# Designing a minibinder against Rpo11

A protein surface that mixes greasy and charged side chains poses two chemical problems at once: a binder has to shield the hydrocarbon from water while leaving each charge solvated or paired. Here that surface belongs to DNA-directed RNA polymerase subunit Rpo11 from Methanosarcinales, and the binder is a three-helix protein of 74 residues.

Target sequence: MEVRILSKTDTDLKLRIGGETHSLLNLLKNELLTNECVDVATYDIKHVTIGDPILFVRTADNHDPIEAVIEALENINNLCEEFKEAFNNSARDEIRTRGLL

Starting binder: SEEEEEEEEEEIIIFYLFKKFAKKLKEKFAKIAKKLGKKGKKRIKKLIKKAFKFFIKVERTVRKLLRELKRNLN

Computed backbone of the complex, before any changes:
């Protein structure tokens, strides 16, 4: 996986995120859009040559788009931790139920 | 392929279901499985297993992205 900043201003960020799929980029885009300081969040994945996904983020003035991406990623990580806790603790070994799954 | 697109759609759906319902999602799946009988219960367990694998993959990828982005800030 390779992450490259293609362009950056005080409010605009274009990232190339190699090796990722629609699933992650969709989650990241939607999480970014929950942030009131994010005006635009979009991604593009080219089909022809297995091109790397490109994420574009525009923030309001005085808000760093890289920090917005970092915050969104931390929010997604926290949700992943909550999911693991909810299903591991309550079920205990439900997912590992005697190898039936 | 169409199978890969369907699995990606399932991953996105389960992620947002969990985001919306959080800890209550387990109770909701149990209620649905009860209504669907043995075949439904098996299908729900399979979905939870797929979801768990997906959340682990997402967590790993997010941690890699965070490391790379923080490196670029410094």
């Amino acid at each position: 996986m390779e992450v490259r900043i293609l362009s950056k201003t005080d409010t605009d960020l274009k990232l190339r995120i190699g090796g990722e799929t629609h699933s992650l980029l969709n989650l990241l885009k939607n999480e970014l859009l929950t942030n009131e300081c994010v005006d635009v969040a979009t991604y593009d994945i080219k089909h022809v040559t297995i091109g790397d996904p490109i994420l574009f983020v525009r923030t309001a003035d005085n808000h760093d788009p890289i920090e917005a991406v970092i915050e969104a990623l931390e929010n997604i990580n926290n949700l992943c931790e909550e999911f693991k806790e909810a299903f591991n603790n309550s079920a205990r070994d439900e997912i590992r139920t005697r190898g039936l799954l | 392929s169409e199978e890969e697109e369907e699995e990606e759609e399932e991953e996105i759906i389960i992620f947002y279901l969990f985001k919306k319902f959080a800890k209550k999602l387990k109770e909701k799946f149990a209620k649905i499985a009860k209504k669907l009988g043995k075949k439904g219960k098996k299908r729900i367990k399979k979905l939870i297993k797929k979801a768990f694998k997906f959340f682990i993959k997402v967590e790993r990828t997010v941690r890699k992205l965070l490391r790379e982005l923080k490196r670029n800030l410094n």

Every structure and binding effect described here is computed, not measured.

At the start, the binder's first helix lies against target residues including Ser23, Leu27 and Leu79. Its long third helix follows the target helix from Phe87 back to Ile66 and reaches the neighboring strands. Each round changes the baseline, the best design so far, and only an improvement is carried forward.

Round 1. Predicted engagement of the target wanes sharply with F54N and L73M. In the baseline, binder Phe54 rests against target Ser23 and Leu27, and binder Leu73 meets target Ile66. The variant has no reliable placement. Replacing a greasy ring with a polar amide may be the problem, but neither change is tested alone.

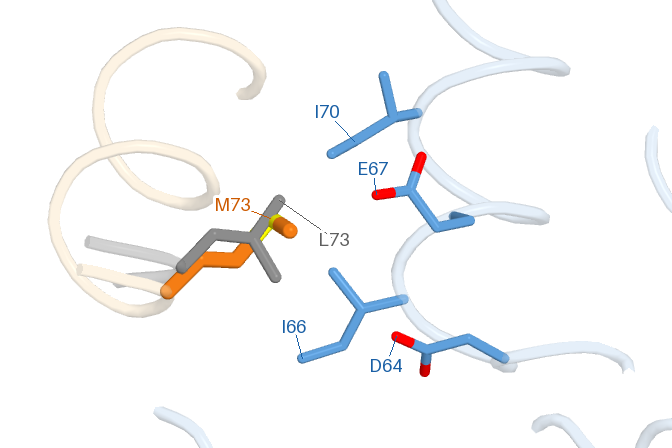
L73M near target Asp64, Ile66, Glu67 and Ile70, with the old side chain gray, the new one orange and target residues blue. Dashes in these pictures mark polar contacts in a single prediction; the text follows the consensus of the predictions, so the two can differ.

Round 2. Following Y16K and T61K, the binder is expected to bind about as strongly as before. Binder Tyr16 hydrogen-bonds to target Asn26 and Asn30, whereas lysine only grazes Asn30. Binder position 61 gives up target Met1 and Leu24 but gains a salt bridge to Glu20. Gains and losses may cancel, and the baseline stays.

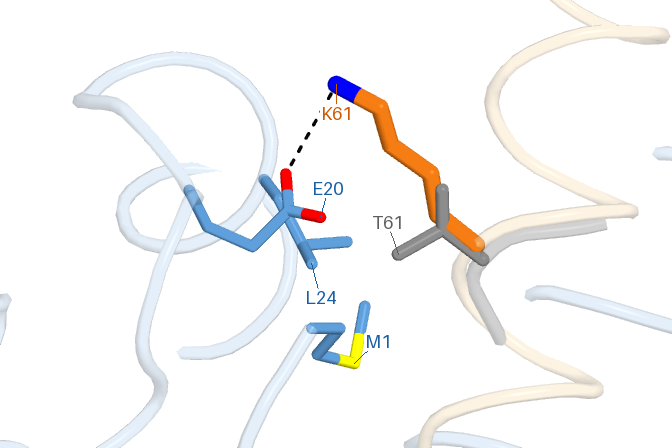
T61K beside target Met1, Glu20 and Leu24.

Round 3. Carrying T61M and V62L, the binder forms a far weaker predicted interaction than the baseline. Binder Thr61 originally fits against target Met1, Glu20 and Leu24, and binder Val62 against target Leu73 and Ile76. Both replacements are larger, so crowding is conceivable, but there is no dependable structure to check.

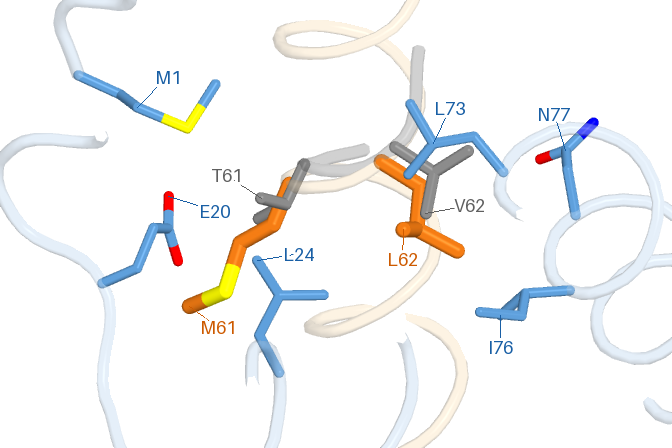
T61M and V62L among target Met1, Glu20, Leu24, Leu73 and Ile76.

Round 4. The F18Y and L65S form is modelled to grip far less tightly. Binder Phe18 normally nestles among target Leu79, Glu82, Phe83 and Phe87, while binder Leu65 covers target Met1, Ile17 and Leu73. Both changes bring hydroxyls to largely greasy patches, a possible cost, though the variant's position is uncertain.

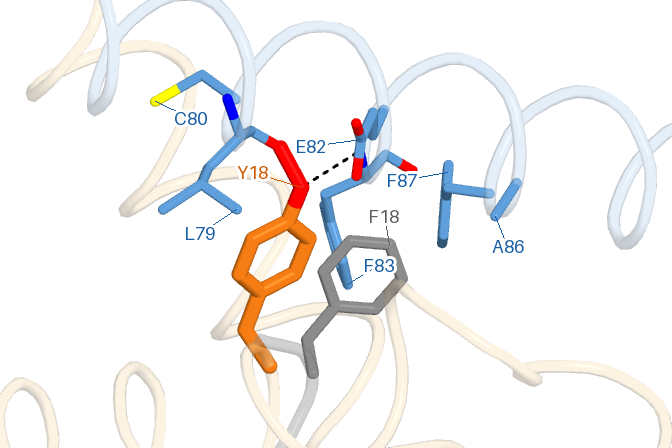
F18Y beside target Leu79, Glu82, Phe83 and Phe87.

Round 5. According to the model, F18N with L66Y likely diminishes binding greatly. Asparagine removes the binder's Phe18 ring, and tyrosine adds bulk where binder Leu66 meets target Ile70, Leu73 and Glu74. Either could spoil the fit, and no trustworthy arrangement emerges.

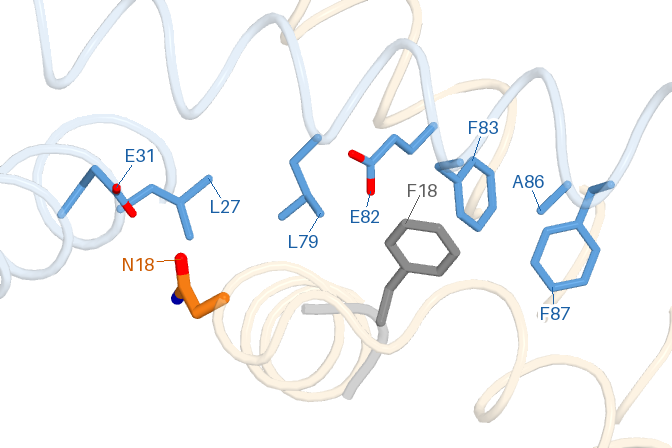
F18N, laid onto the earlier design's pose, near target Leu79, Glu82, Phe83 and Phe87.

Round 6. Computed engagement falls steeply for the F18W and F54W variant. The original binder rings lie near target Phe83 and Leu27, respectively. Tryptophan keeps both aromatic, which suggests that size or shape matters at one site at least, although the new contacts cannot be established.

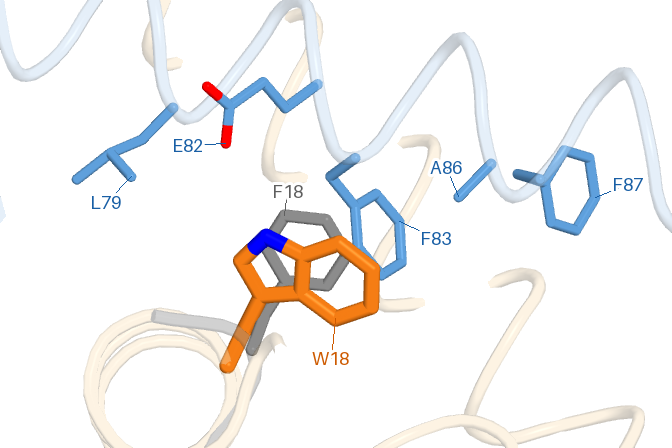
F18W beside target Leu79, Phe83, Ala86 and Phe87.

Round 7. After I12K and F55A, predicted binding is much weaker. Binder Ile12 had touched target Ser23 and Asn26, and binder Phe55 had covered target Cys80 and Phe83. Adding a charge at one contact and deleting a ring at the other could both hurt. The complex is too uncertain to say more.

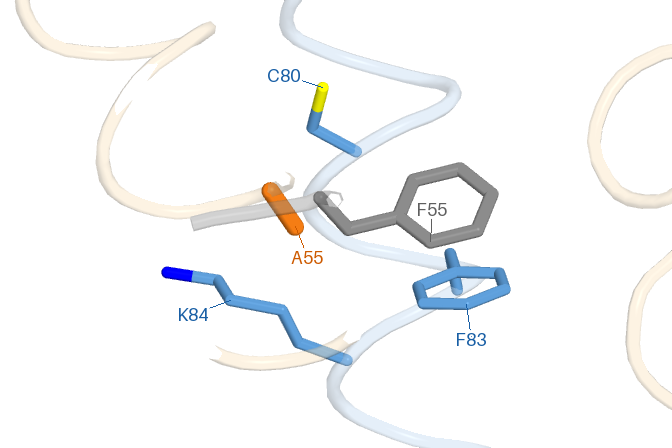
F55A opposite target Cys80, Phe83 and Lys84.

Round 8. With E59L and K64I, the modelled interaction is weaker than the baseline's. Binder Glu59 pairs with target Lys84, despite sitting near the like-charged Glu81, and binder Lys64 leans on target Met1. Leucine cannot keep that salt bridge, a plausible cost, though the variant is not placed reliably.

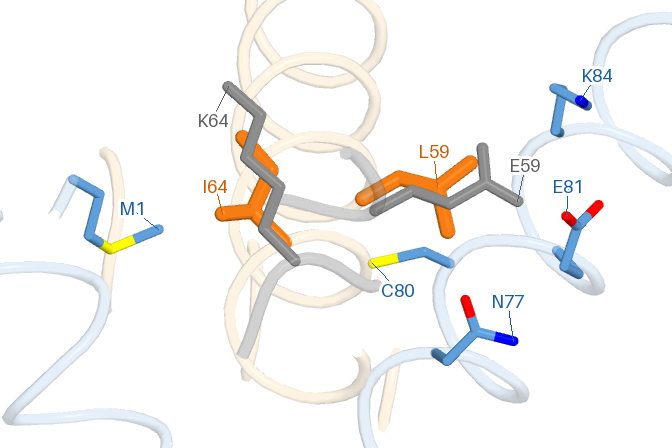
E59L and K64I with target Met1, Cys80, Glu81 and Lys84.

Round 9. The E8Q and I56D form is predicted to grip about as tightly as the baseline. Binder position 8 skims target Thr21, His22 and Ser23 either way. Binder Asp56 gains a salt bridge to target Lys84, while binder Arg63 loses one to target Glu81, perhaps an even trade. Neither change is kept.

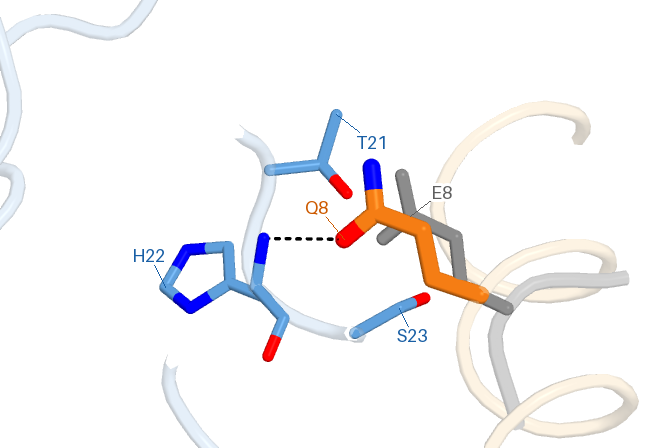
E8Q near target Thr21, His22 and Ser23.

Round 10. The model indicates that F52M with L73F likely enhances binding. Flexible binder Met52 keeps target Phe83 and Lys84 and exchanges polar Asn88 for Phe87. Binder Phe73 retains target Ile66 and also reaches Ile5, and binder Arg63 gains a hydrogen bond to target Asn77. Better hydrophobic coverage at either end may explain the gain. Both changes enter the baseline.

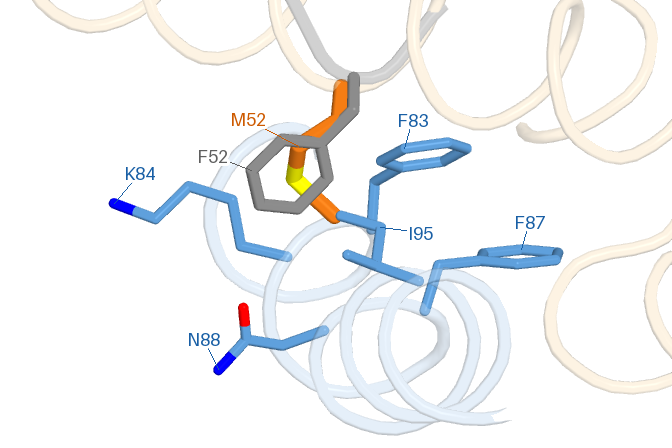
F52M beside target Phe83, Lys84, Phe87 and Asn88.

Round 11. Predicted engagement wanes with F18Y and E68D. Binder Tyr18 keeps most of phenylalanine's neighbors but loses target Ala86, while binder Asp68 still touches target Val3. These small shifts explain little, though F18Y also features in round 4, hinting that the hydroxyl is unwelcome.

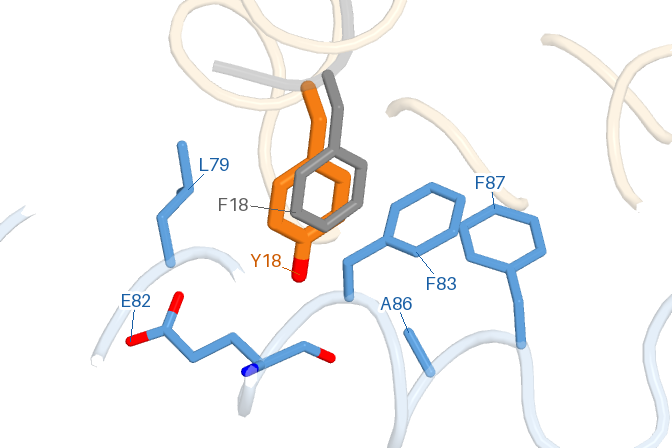
F18Y among target Leu79, Glu82, Phe83, Ala86 and Phe87.

Round 12. Following A22K and F29L, the binder is expected to bind more strongly. Ala22, in a binder loop, has no lasting contact, but lysine lays its hydrocarbon stem on target Leu79 and pairs its charge with Glu82. Binder position 29 touches target Phe87 before and after. The lysine looks the likelier contributor, though it is not isolated, and both changes are carried forward.

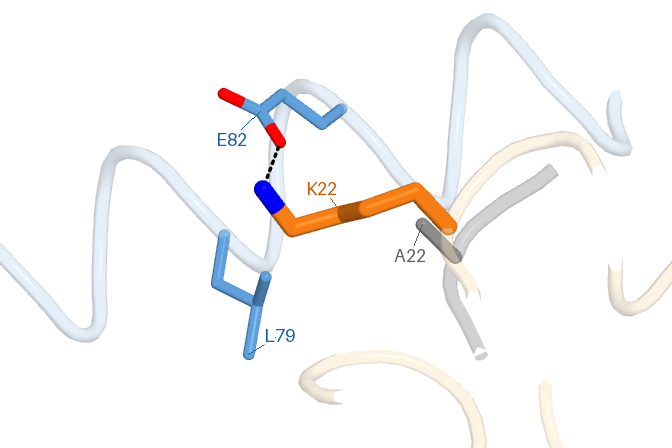
A22K beside target Leu79 and Glu82.

Round 13. Carrying I48Y and V62Y, the binder makes a weaker computed interaction than the new baseline. Binder position 48 stays on target Phe87. Binder Tyr62 adds hydrogen bonds to the backbone of target Leu24 and Leu28, but binder Glu11, Ile12 and Leu29 lose contacts. The larger rings may nudge the binder out of its seat.

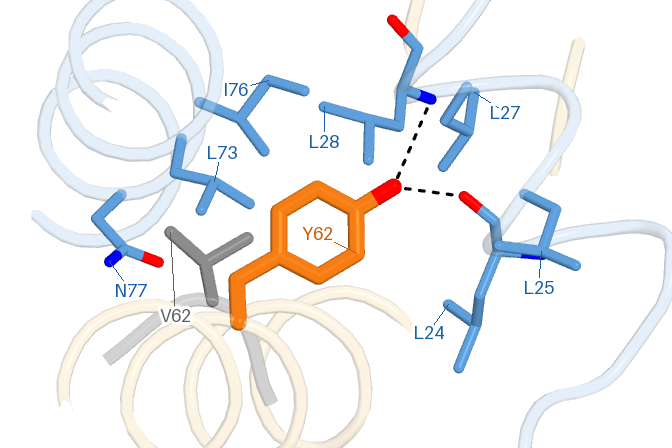
V62Y among target Leu24, Leu28, Leu73 and Ile76.

Round 14. The A33T and K38R form grips about as tightly in the prediction. Neither binder position makes steady contact before or after, which probably explains the tie. The baseline stands.

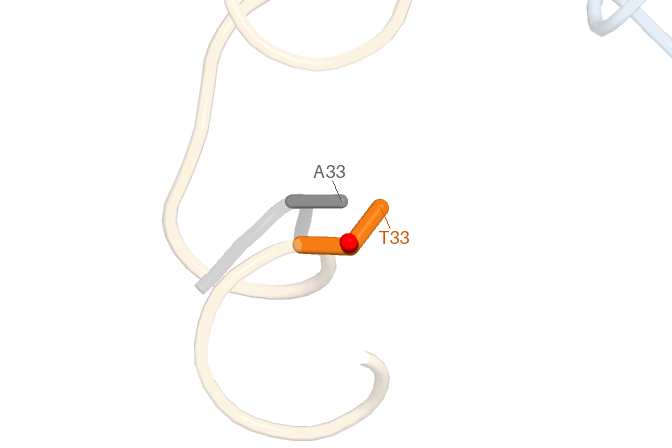
A33T, with no target residue close enough to draw.

Round 15. By the model's account, A30Y with M52Y likely has little effect on binding. Binder Tyr30 finds no steady partner, and binder Tyr52 meets target Phe83, Lys84 and Phe87, just as methionine does. Position 52 seems to accept different large side chains. Neither change is adopted.

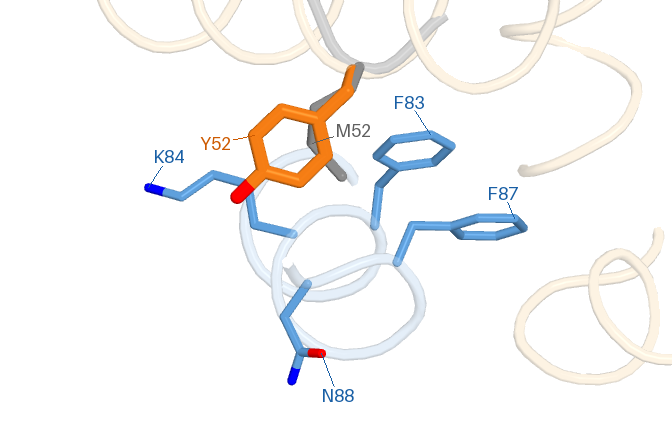
M52Y beside target Phe83, Lys84, Phe87 and Asn88.

Round 16. Modelled engagement declines for the A30Y and F55A variant. Binder Tyr30 now reaches target Glu94, but binder Ala55 only brushes target Cys80 and Phe83, which the ring had covered. Since A30Y appears in the previous tie and F55A in the round 7 loss, the missing ring is the likelier cause.

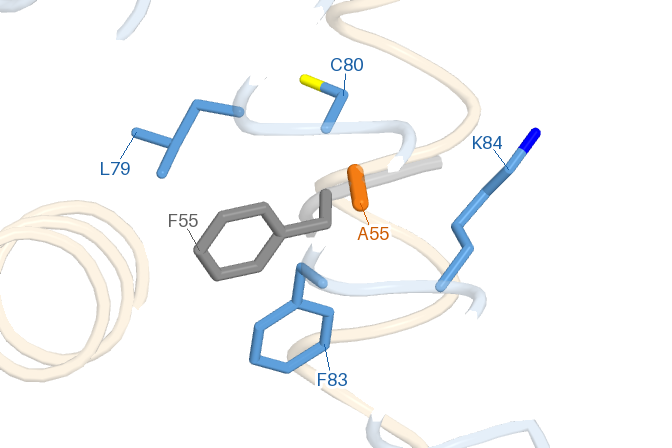
F55A opposite target Leu79, Cys80, Phe83 and Lys84.

Round 17. After K45F and I48M, predicted binding is about as strong as before. Binder position 45 swaps a salt bridge with target Glu94 for contact with Ile95 and Arg96. Binder Met48 keeps target Phe87 and adds Phe83. The extra packing may merely repay the lost charge pair, and the baseline stays.

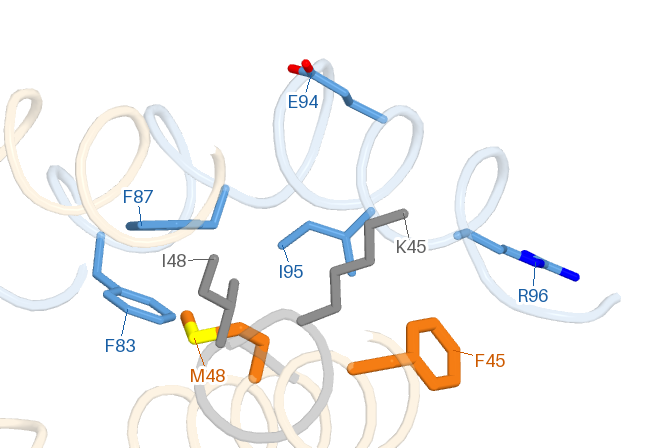
K45F and I48M near target Phe83, Phe87, Glu94, Ile95 and Arg96.

Round 18. With K19V and L66I, the expected interaction is weaker than the baseline's. Binder Val19 still touches target Leu79 but forfeits lysine's salt bridge to Glu31. Binder Ile66, branching closer to the backbone than leucine, loses target Ile70. Binder Phe18 also slips off target Leu79 and Ala86, so several losses could contribute.

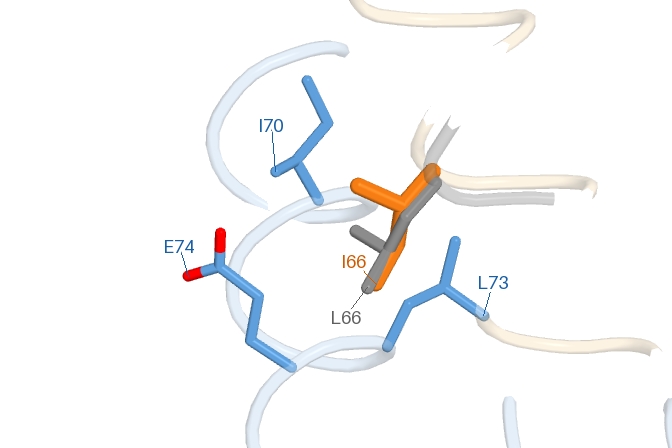
L66I beside target Ile70, Leu73 and Glu74.

Round 19. The F18L and E59Q form is computed to grip less tightly. Binder Leu18 keeps target Leu79 and Phe83 but no longer reaches Glu82, Ala86 or Phe87. Binder Gln59 trades its salt bridge for hydrogen bonds to target Asn77, Glu81 and Lys84, and binder Lys22 loses its contacts. The new hydrogen bonds apparently fail to compensate.

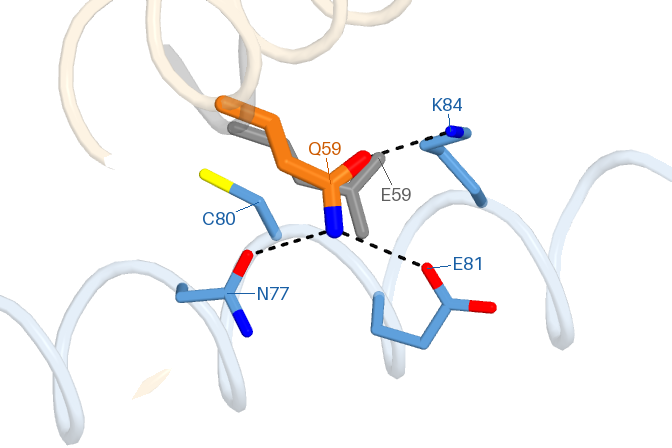
E59Q among target Asn77, Cys80, Glu81 and Lys84.

The best design overall is the baseline from round 12, carrying A22K, F29L, F52M and L73F. It is predicted to bind far better than the start, with a confidently modelled interface.

Final binder: SEEEEEEEEEEIIIFYLFKKFKKKLKEKLAKIAKKLGKKGKKRIKKLIKKAMKFFIKVERTVRKLLRELKRNFN

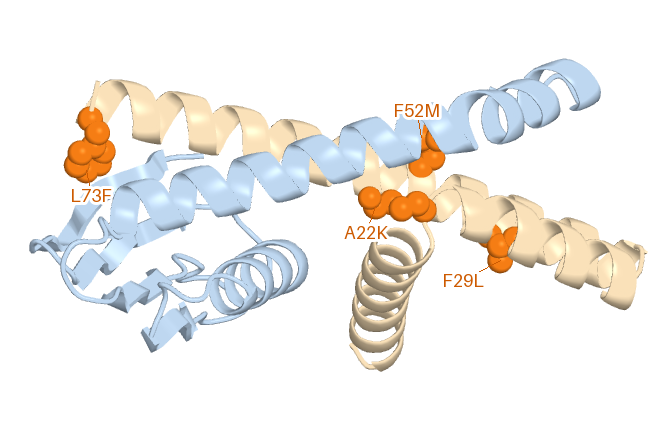
The whole final complex, with the target pale blue, the binder pale orange and side chains that differ from the start as orange spheres.

For this target, the predictions favor a long hydrophobic face with closely fitted side chains. Near target Phe83, they favor phenylalanine at binder positions 18 and 55, with a large residue such as methionine or tyrosine at 52. Farther along, binder Phe54 covers target Leu27, binder Val62, Leu65 and Leu66 surround target Leu73, and binder Phe73 reaches target Ile5 and Ile66. At the edges they favor charge pairs, with binder Lys19, Lys22 and Glu59 meeting target Glu31, Glu82 and Lys84, respectively.

Because the changes come in pairs, each preference is an inference. The predictions argue against shrinking the central rings or making them polar, enlarging positions 18 and 62, and giving up those edge salt bridges. Changes away from the interface appear to offer little, and an added contact is worth judging against whatever it displaces.